A nanobody against a cyclophilin-like domain from Spirochaeta thermophila

A tryptophan on a strand of the target offered its broad indole ring to the nanobody, at a site shared with another tryptophan, a tyrosine and loops bearing both hydrophobic and charged side chains. The target was the cyclophilin TM1367-like domain-containing protein of Spirochaeta thermophila. All structures were computed, and the effect of each substitution was inferred from a model's assessment of the interface, not measured.

Target sequence: MKVRLVIDEEVFEAELFDTPLGRAIAALLPVEGRGAFWGSEIYFPIALRRSLERPQELVQPGDLAYWPGGPSFCIFWGPTPISGPGEIRPASEVEVFGRITSDLAGFDRVKRPVVRVERVE

Starting nanobody: QVQLQESGGGLVQSGGSLRLSCAASRNILDFLAMGWYRQAPGNQRELVASIAKDGRTNYVDSVKGRFTISRDIAENTVYLQMNSLNPEDTAVYYCKGWFFDDGRIHSYWGKGTQVTVSS

Folding the sequences together gives this model.
């Protein structure tokens, strides 16, 4: 499923995976939230509580992930404060449900991480 | 308030060992993660090792196999065992913790402890 992320004044194109989690996230769209930075991550609250089926300790640039600790919608484009060299490490296990398909350079211009996520029709 | 206090630094010869301690003023299981950073003169602080709430550990490549992060939950203390030290490990070592509250991640630093490795 194609989605658009509007973050501050920047626009990113992404896809949600056809997984139970990806479909659960898609069913909530559109979502909007005031996010926060944690290194090269933006996270914001999401009204979804579920167990991780495919937990991951590491993610890739552009990954969209669910963090049950918030619970949060997490957007990664680079290292977090606990990442070692060449890795992107979330605070704890997440499940990746999508990925940004457009250029990640726009994150350098994000100052206020107000996030809106919507379907592309 | 969260307070973190490091101890165990000092002067050691190359090839030697030290064990750093970080005592926390609250239950260390309340943190998302805790970690050790170091800062050599003229450099930025860099991550050395981290331990997540669930006990998973991570190390930077330069210390893998030589350093071990661990914790004692009953004593609210995180440790860094440093073996096979070399002069490049000389730095101030800082304990850091991340705490999630009210939808946000907060962080706290210790004051640091000096580690000096002589050749």
């Amino acid at each position: 499923m194609k989605v658009r992320l509007v973050i501050d004044e920047e626009v990113f194109e992404a896809e949600l995976f056809d997984t139970p989690l990806g479909r659960a996230i898609a069913a909530l769209l559109p979502v909007e939230g005031r996010g926060a930075f944690w290194g090269s991550e933006i996270y914001f609250p999401i009204a979804l509580r579920r167990s991780l089926e495919r937990p991951q300790e590491l993610v890739q640039p552009g990954d969209l992930a669910y963090w049950p600790g918030g619970p949060s919608f997490c957007i990664f484009w680079g290292p977090t404060p606990i990442s070692g060299p060449g890795e992107i490490r979330p605070a704890s296990e997440v499940e990746v449900f999508g990925r940004i398909t457009s250029d990640l350079a726009g994150f350098d211009r994000v100052k206020r991480p107000v996030v809106r996520v919507e379907r592309v029709e | 308030q969260v307070q973190l206090q490091e101890s165990g630094g000092g002067l050691v010869q190359s090839g030697g060992s030290l064990r750093l301690s970080c005592a926390a003023s609250r239950n260390i299981l309340d943190f998302l993660a805790m970690g050790w950073y170091r800062q050599a003169p003229g450099n930025q602080r860099e991550l050395v090792a981290s331990i997540a709430k669930d006990g998973r550990t991570n190390y930077v490549d330069s210390v893998k196999g030589r350093f071990t992060i661990s914790r004692d939950i009953a004593e609210n203390t995180v440790y860094l065992q440093m073996n096979s030290l070399n002069p490049e490990d000389t730095a101030v070592y800082y304990c850091k913790g991340w705490f999630f509250d009210d939808g946000r991640i907060h962080s706290y630093w210790g004051k640091g402890t000096q580690v000096t490795v002589s050749s």

Residues are numbered sequentially along each chain, not by an antibody scheme. That tryptophan, Trp38, lay against the nanobody's CDR3, while target Ile82 met CDR1, CDR3 and the framework, and CDR2 faced target Glu57, Glu87 and Glu93. Each step was made on, and compared with, the best design so far, called the template.

The first step, Gly103Ala/Arg104Lys in CDR3, gave neither a better nor a poorer predicted binder. Alanine, like glycine, only grazed target Tyr43, and also brushed Pro45. Lysine rested more lightly on target Ala36 than arginine had, and binder Asn58 lost its hydrogen bond to target Glu87. These conservative changes appeared tolerable, but the template stayed as it was.

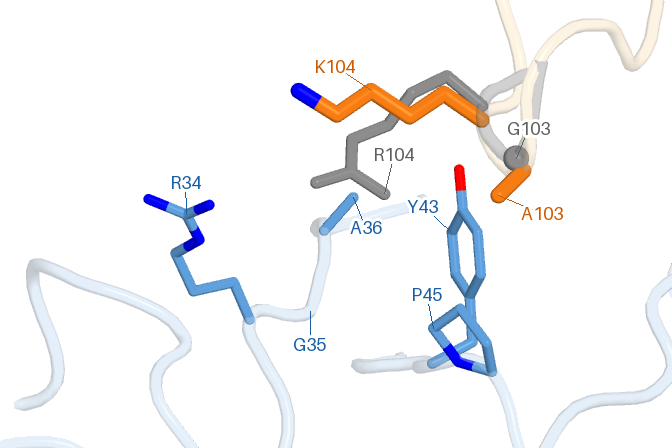
Gly103Ala/Arg104Lys near target Ala36, Tyr43 and Pro45, with old side chains in gray, new ones in orange and target residues in blue. In every panel, a dashed line is a polar contact in that particular model; a bond that most other predictions lack is treated as absent in the text.

Gly103Lys/Ile105Pro made a far poorer predicted binder, for which no reliable placement on the target was found. In the template, Ile105 lay against target Trp38 and Tyr43 and hydrogen-bonded to Tyr43 through its backbone. Proline lacks an amide hydrogen and restricts the main chain, so it may have disrupted that arrangement, although the lysine could also have contributed.

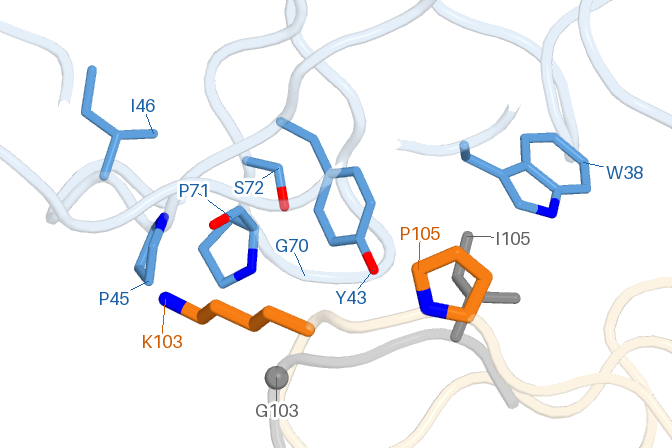
Gly103Lys/Ile105Pro laid onto the template's pose, near target Trp38, Tyr43 and Pro45.

With Phe100Leu/Gly103Asn, the nanobody was a much poorer predicted binder. Phe100 in CDR3 had covered target Trp67 and Gly70, whereas leucine reached only Trp67. Residue 103 now brushed target Gly70 instead of Tyr43, suggesting a shifted pose. Either the missing ring or the loss of a flexible glycine could have been responsible.

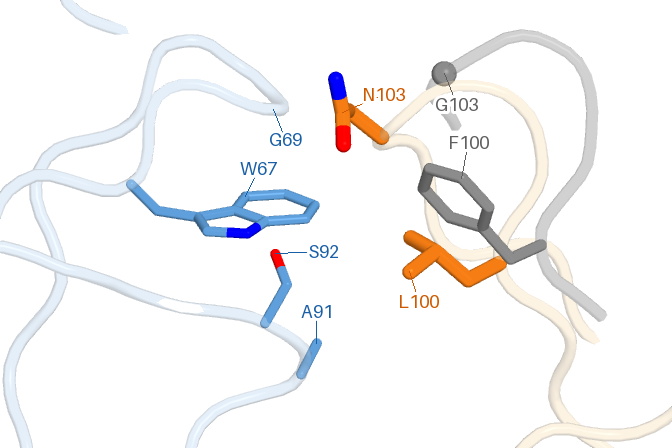
Phe100Leu/Gly103Asn near target Trp67, Gly69 and Ala91, with the old binder laid onto the new pose.

Trp98Ile/Arg104Phe, also in CDR3, produced a far poorer predicted binder. Trp98 had spanned target Trp38, Pro81 and Ile82; the shorter isoleucine missed Pro81. Phenylalanine kept the contact with target Ala36, but binder Leu32 left target Ala91, and binder Asp54 came near the like-charged target Glu93. Incomplete filling at 98 was plausible, though not separable from the change at 104.

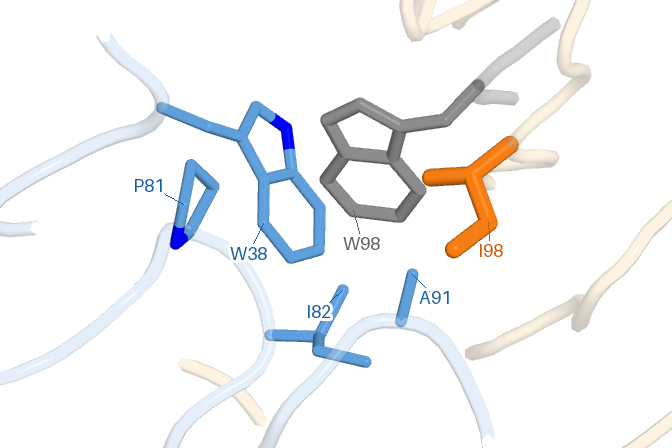
Trp98Ile beside target Trp38, Pro81 and Ile82.

The next step, Leu32Val/Arg56Trp, yielded a predicted binder on a par with the template, and was not kept. Valine in CDR1 retained target Trp67 and Ala91 and added Trp38. In CDR2, tryptophan gave up the arginine's salt bridges to target Glu57 and Glu93 and lay against Glu87 and Arg89. Hydrogen bonds from binder Tyr37 to the target Pro81 backbone and from binder Asn58 to target Glu87 also disappeared. Either these polar contacts mattered little or the new packing offset their loss.

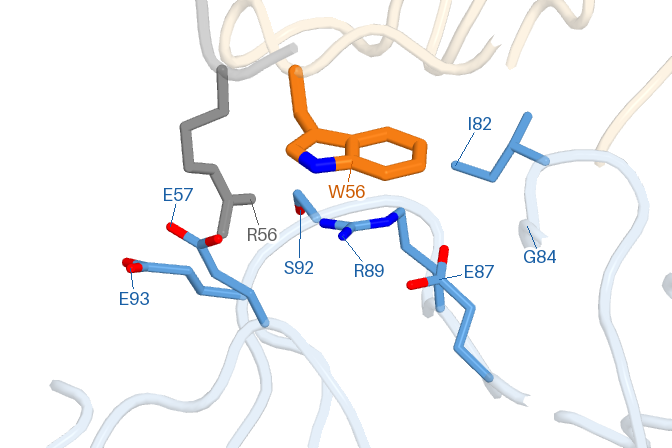
Arg56Trp among target Glu57, Glu87, Arg89 and Glu93.

Ala52Glu/Phe100Ile was a poorer predicted binder. Ala52 in CDR2 had scarcely reached target Ala91, and glutamate formed a salt bridge with target Arg89. Isoleucine at 100, like leucine before it, held target Trp67 but lost Gly70. Binder Ile105 gained Trp67, while binder Leu32, Arg56 and Arg104 parted from target Trp67, Glu57 and Ala36, respectively. The new ion pair apparently did not make up for the disturbed packing.

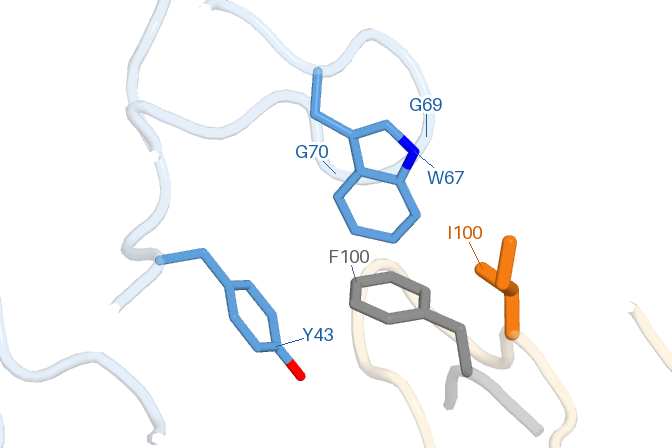
Phe100Ile near target Tyr43, Trp67 and Gly70.

Leu32Tyr/Phe100Asn gave a much poorer predicted binder, whose position on the target was uncertain. Both original side chains had rested on target Trp67. Tyrosine may have crowded the space between Trp67 and Ala91, and the small, polar asparagine would be expected to cover an indole less well than phenylalanine.

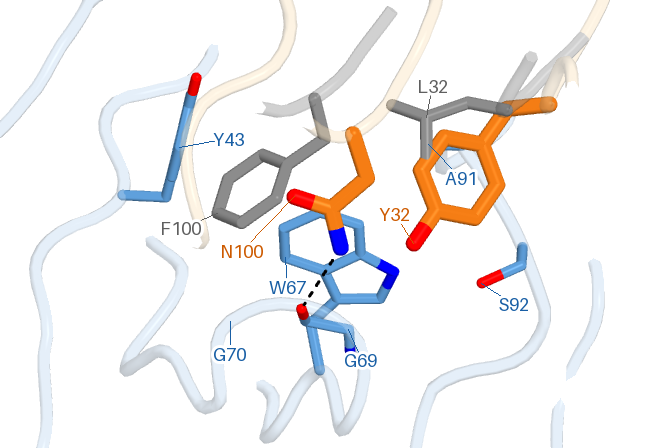
Leu32Tyr/Phe100Asn near target Trp67, Gly70 and Ala91.

From Arg104Lys/Ile105Asp came a far poorer predicted binder with no dependable binding mode. Lysine at 104 had been tolerated in the first step, so suspicion fell on the aspartate. A carboxylate against target Trp38 and Tyr43 would have to shed water without an obvious charged partner, where isoleucine had supplied a matching nonpolar surface.

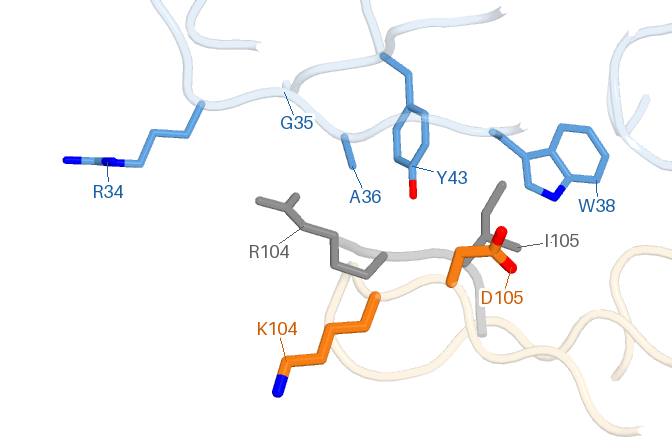
Arg104Lys/Ile105Asp laid onto the template's pose, near target Ala36, Trp38 and Tyr43.

Leu32Gly/Arg104Glu resulted in a much poorer predicted binder that could not be placed with confidence. Glycine removed the side chain that had met target Trp67 and Ala91, and glutamate reversed the charge beside target Ala36, not far from Arg34. Either change might have unsettled the interface.

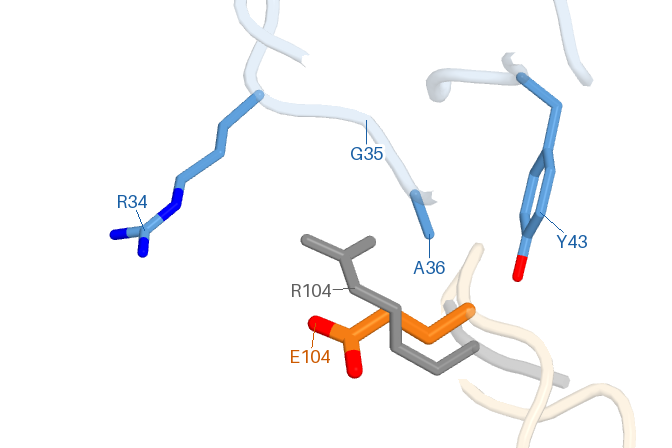
Arg104Glu near target Arg34, Gly35, Ala36 and Tyr43.

Trp98Phe alone made a better predicted binder and became the template. Phenylalanine retained target Trp38, Pro81 and Ile82, and binder Leu47 in the framework gained contact with target Ser83. The smaller ring may have let the surfaces settle closer while still reaching the proline that isoleucine had missed.

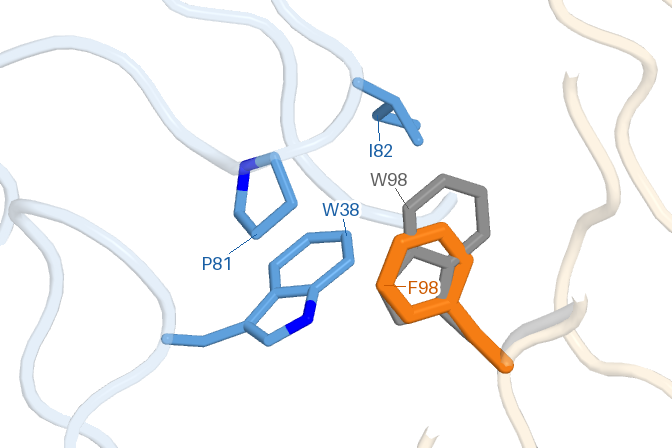
Trp98Phe against target Trp38, Pro81 and Ile82.

Phe99Leu gave an essentially equivalent predicted binder and was set aside. Despite its place in CDR3 between Phe98 and Phe100, residue 99 made no lasting contact with the target in either form, which probably explained the indifference.

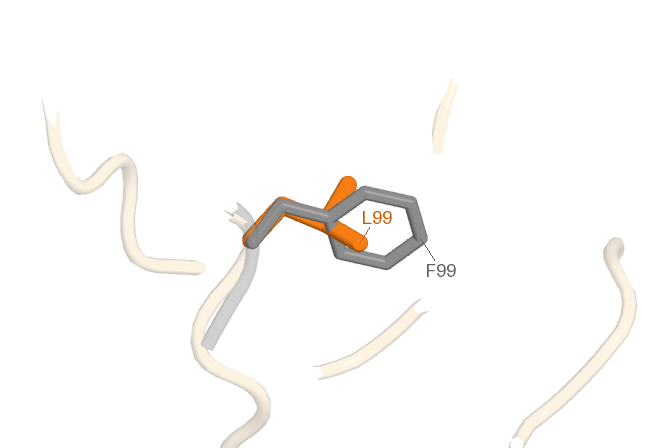
Phe99Leu, with no target residue close enough to be drawn.

Asn58Asp in CDR2 produced a far poorer predicted binder. In the current template, the asparagine hydrogen-bonded to both target Glu87 and Arg89, as an amide can by donating and accepting at once. Aspartate formed a salt bridge with Arg89 but set its negative charge beside Glu87. Since the shape hardly changed, repulsion and the missing donor were the likely causes.

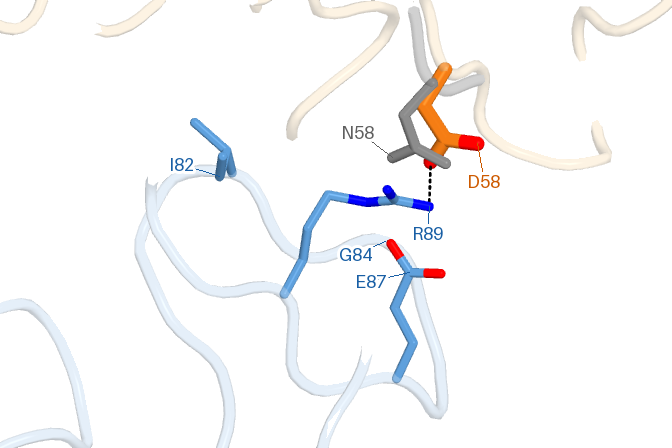
Asn58Asp beside target Glu87 and Arg89.

With Asn58Tyr, the design was a poorer predicted binder, though by a smaller margin than with aspartate. The ring lay against target Gly84, Glu87 and Arg89 without reproducing the amide's hydrogen bonds. Together, these substitutions suggested that losing the bonds was costly and that adding a negative charge cost more.

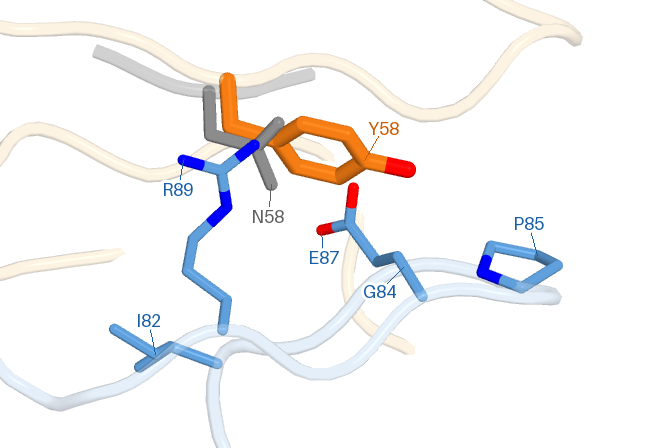
Asn58Tyr near target Gly84, Glu87 and Arg89.

Ala52Arg/Arg56Ser yielded a better predicted binder, and both substitutions were carried forward. Serine at 56 abandoned the salt bridges to target Glu57 and Glu93 and had no stable partner. Arginine at 52 reached much farther than alanine, hydrogen-bonding to the backbones of target Glu57, Pro90 and Ala91 and lying along Arg89 and Ser92. These bonds may have outweighed the like charge of Arg89, with serine perhaps making room, but neither substitution was tried alone.

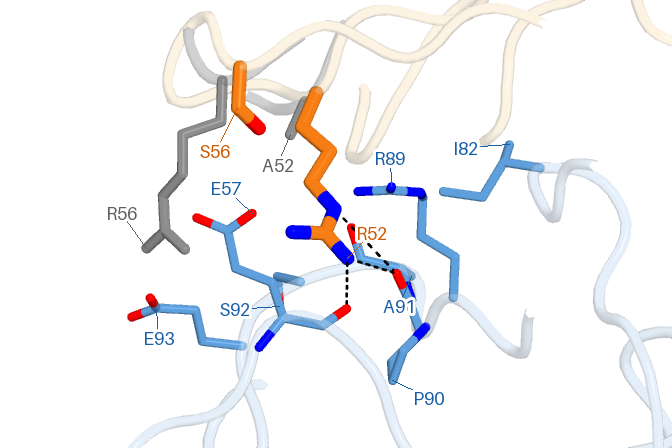
Ala52Arg/Arg56Ser near target Glu57, Arg89, Pro90, Ala91 and Glu93.

Asp54Ser/Phe99Leu gave a better predicted binder, which replaced the template. Neither position touched the target consistently, before or after. However, binder Arg52 gained a salt bridge, and binder Ser56 a hydrogen bond, to target Glu57. Phe99Leu had been neutral on an earlier template, making Asp54Ser in CDR2 the likelier contributor. Removing a nearby negative charge may have freed Arg52 to engage the glutamate.

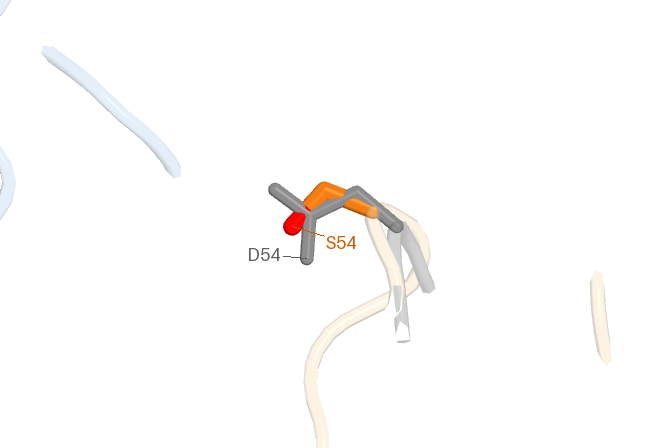
Asp54Ser, with no target residue close enough to be drawn.

Ser56Asp left the design a comparable predicted binder and was not adopted. Aspartate exchanged the serine's hydrogen bond to target Glu57 for a salt bridge with target Arg89, while bringing a like charge near Glu57. The gain and the losses seemed to cancel.

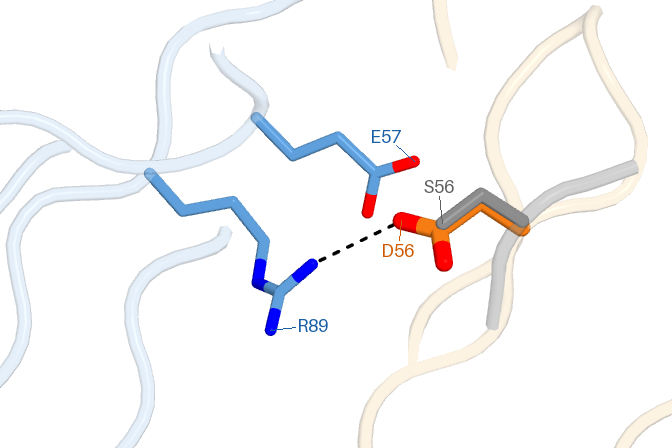
Ser56Asp between target Glu57 and Arg89.

Phe98Gln made a much poorer predicted binder. Glutamine kept target Trp38 but lost both Pro81 and Ile82. A flexible, polar side chain appeared unable to tie these nonpolar surfaces together as an aromatic ring did.

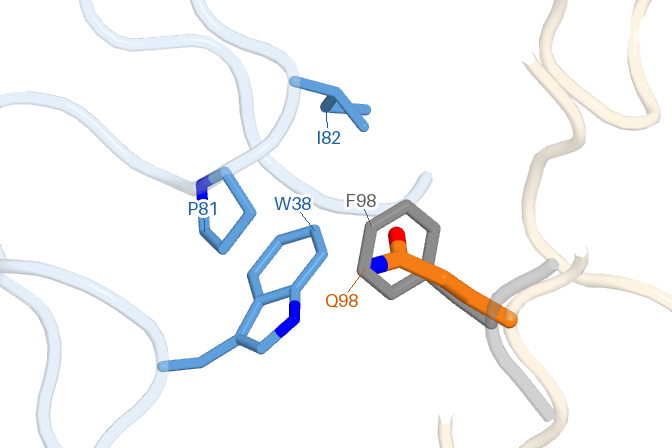
Phe98Gln beside target Trp38, Pro81 and Ile82.

Leu32Arg/Gly103Ile was a far poorer predicted binder. Arginine preserved the contacts with target Trp67 and Ala91 and added a hydrogen bond to Ser92, while isoleucine only skimmed target Tyr43. Binder Asn58 lost a hydrogen bond to the target Ile82 backbone. These modest changes did not explain so large a decline, though a charge in nonpolar surroundings or a strained CDR3 might have contributed.

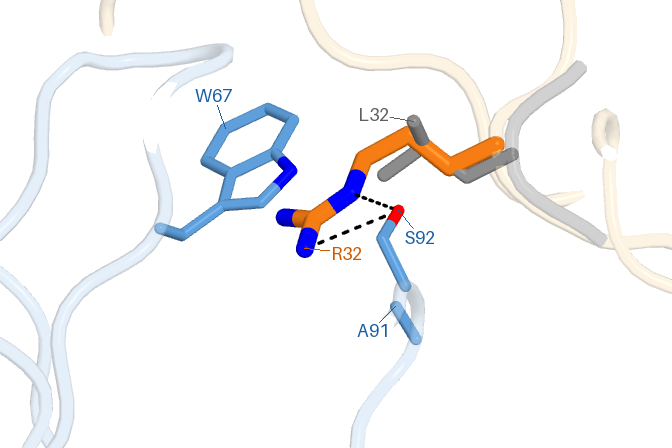
Leu32Arg near target Trp67, Ala91 and Ser92.

The best design overall carried Ala52Arg/Asp54Ser/Arg56Ser/Trp98Phe/Phe99Leu. It was a far better predicted binder than the starting nanobody, and its interface was modelled with confidence.

Final nanobody: QVQLQESGGGLVQSGGSLRLSCAASRNILDFLAMGWYRQAPGNQRELVASIRKSGSTNYVDSVKGRFTISRDIAENTVYLQMNSLNPEDTAVYYCKGFLFDDGRIHSYWGKGTQVTVSS

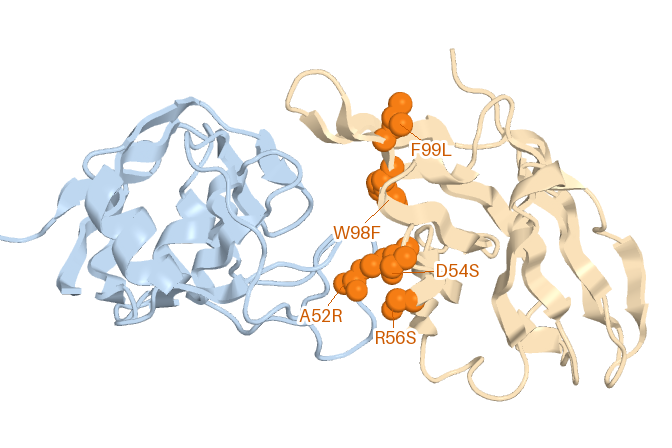
The whole final complex, with the target in pale blue, the binder in pale orange and side chains that differ from the start as orange spheres.

The predictions favored a nonpolar core built on CDR3. Binder position 98 needed an aromatic ring across target Trp38, Pro81 and Ile82, preferably phenylalanine. Binder Phe100 over target Trp67 and Gly70, Ile105 against target Trp38 and Tyr43, and leucine or valine at 32 also appeared suitable, although these positions were varied only in pairs. Binder Ala33, Leu47 and Ser50 surrounded target Ile82, and binder Tyr37 bonded to the target Pro81 backbone, but none was varied.

At the charged rim, the predictions favored binder Arg52 reaching target Glu57 and the nearby backbone, serine at 54, and a neutral amide at 58 between target Glu87 and Arg89. Positions 56 and 99 were permissive, and glycine or alanine at 103 and arginine or lysine at 104 were acceptable. The choices to avoid were glutamine at 98, aspartate or tyrosine at 58 and, less certainly, nonaromatic residues at 98 or 100, proline or aspartate at 105, glycine or bulky residues at 32, and large side chains at 103. A new salt bridge was not enough when it came at the expense of packing or hydrogen bonds.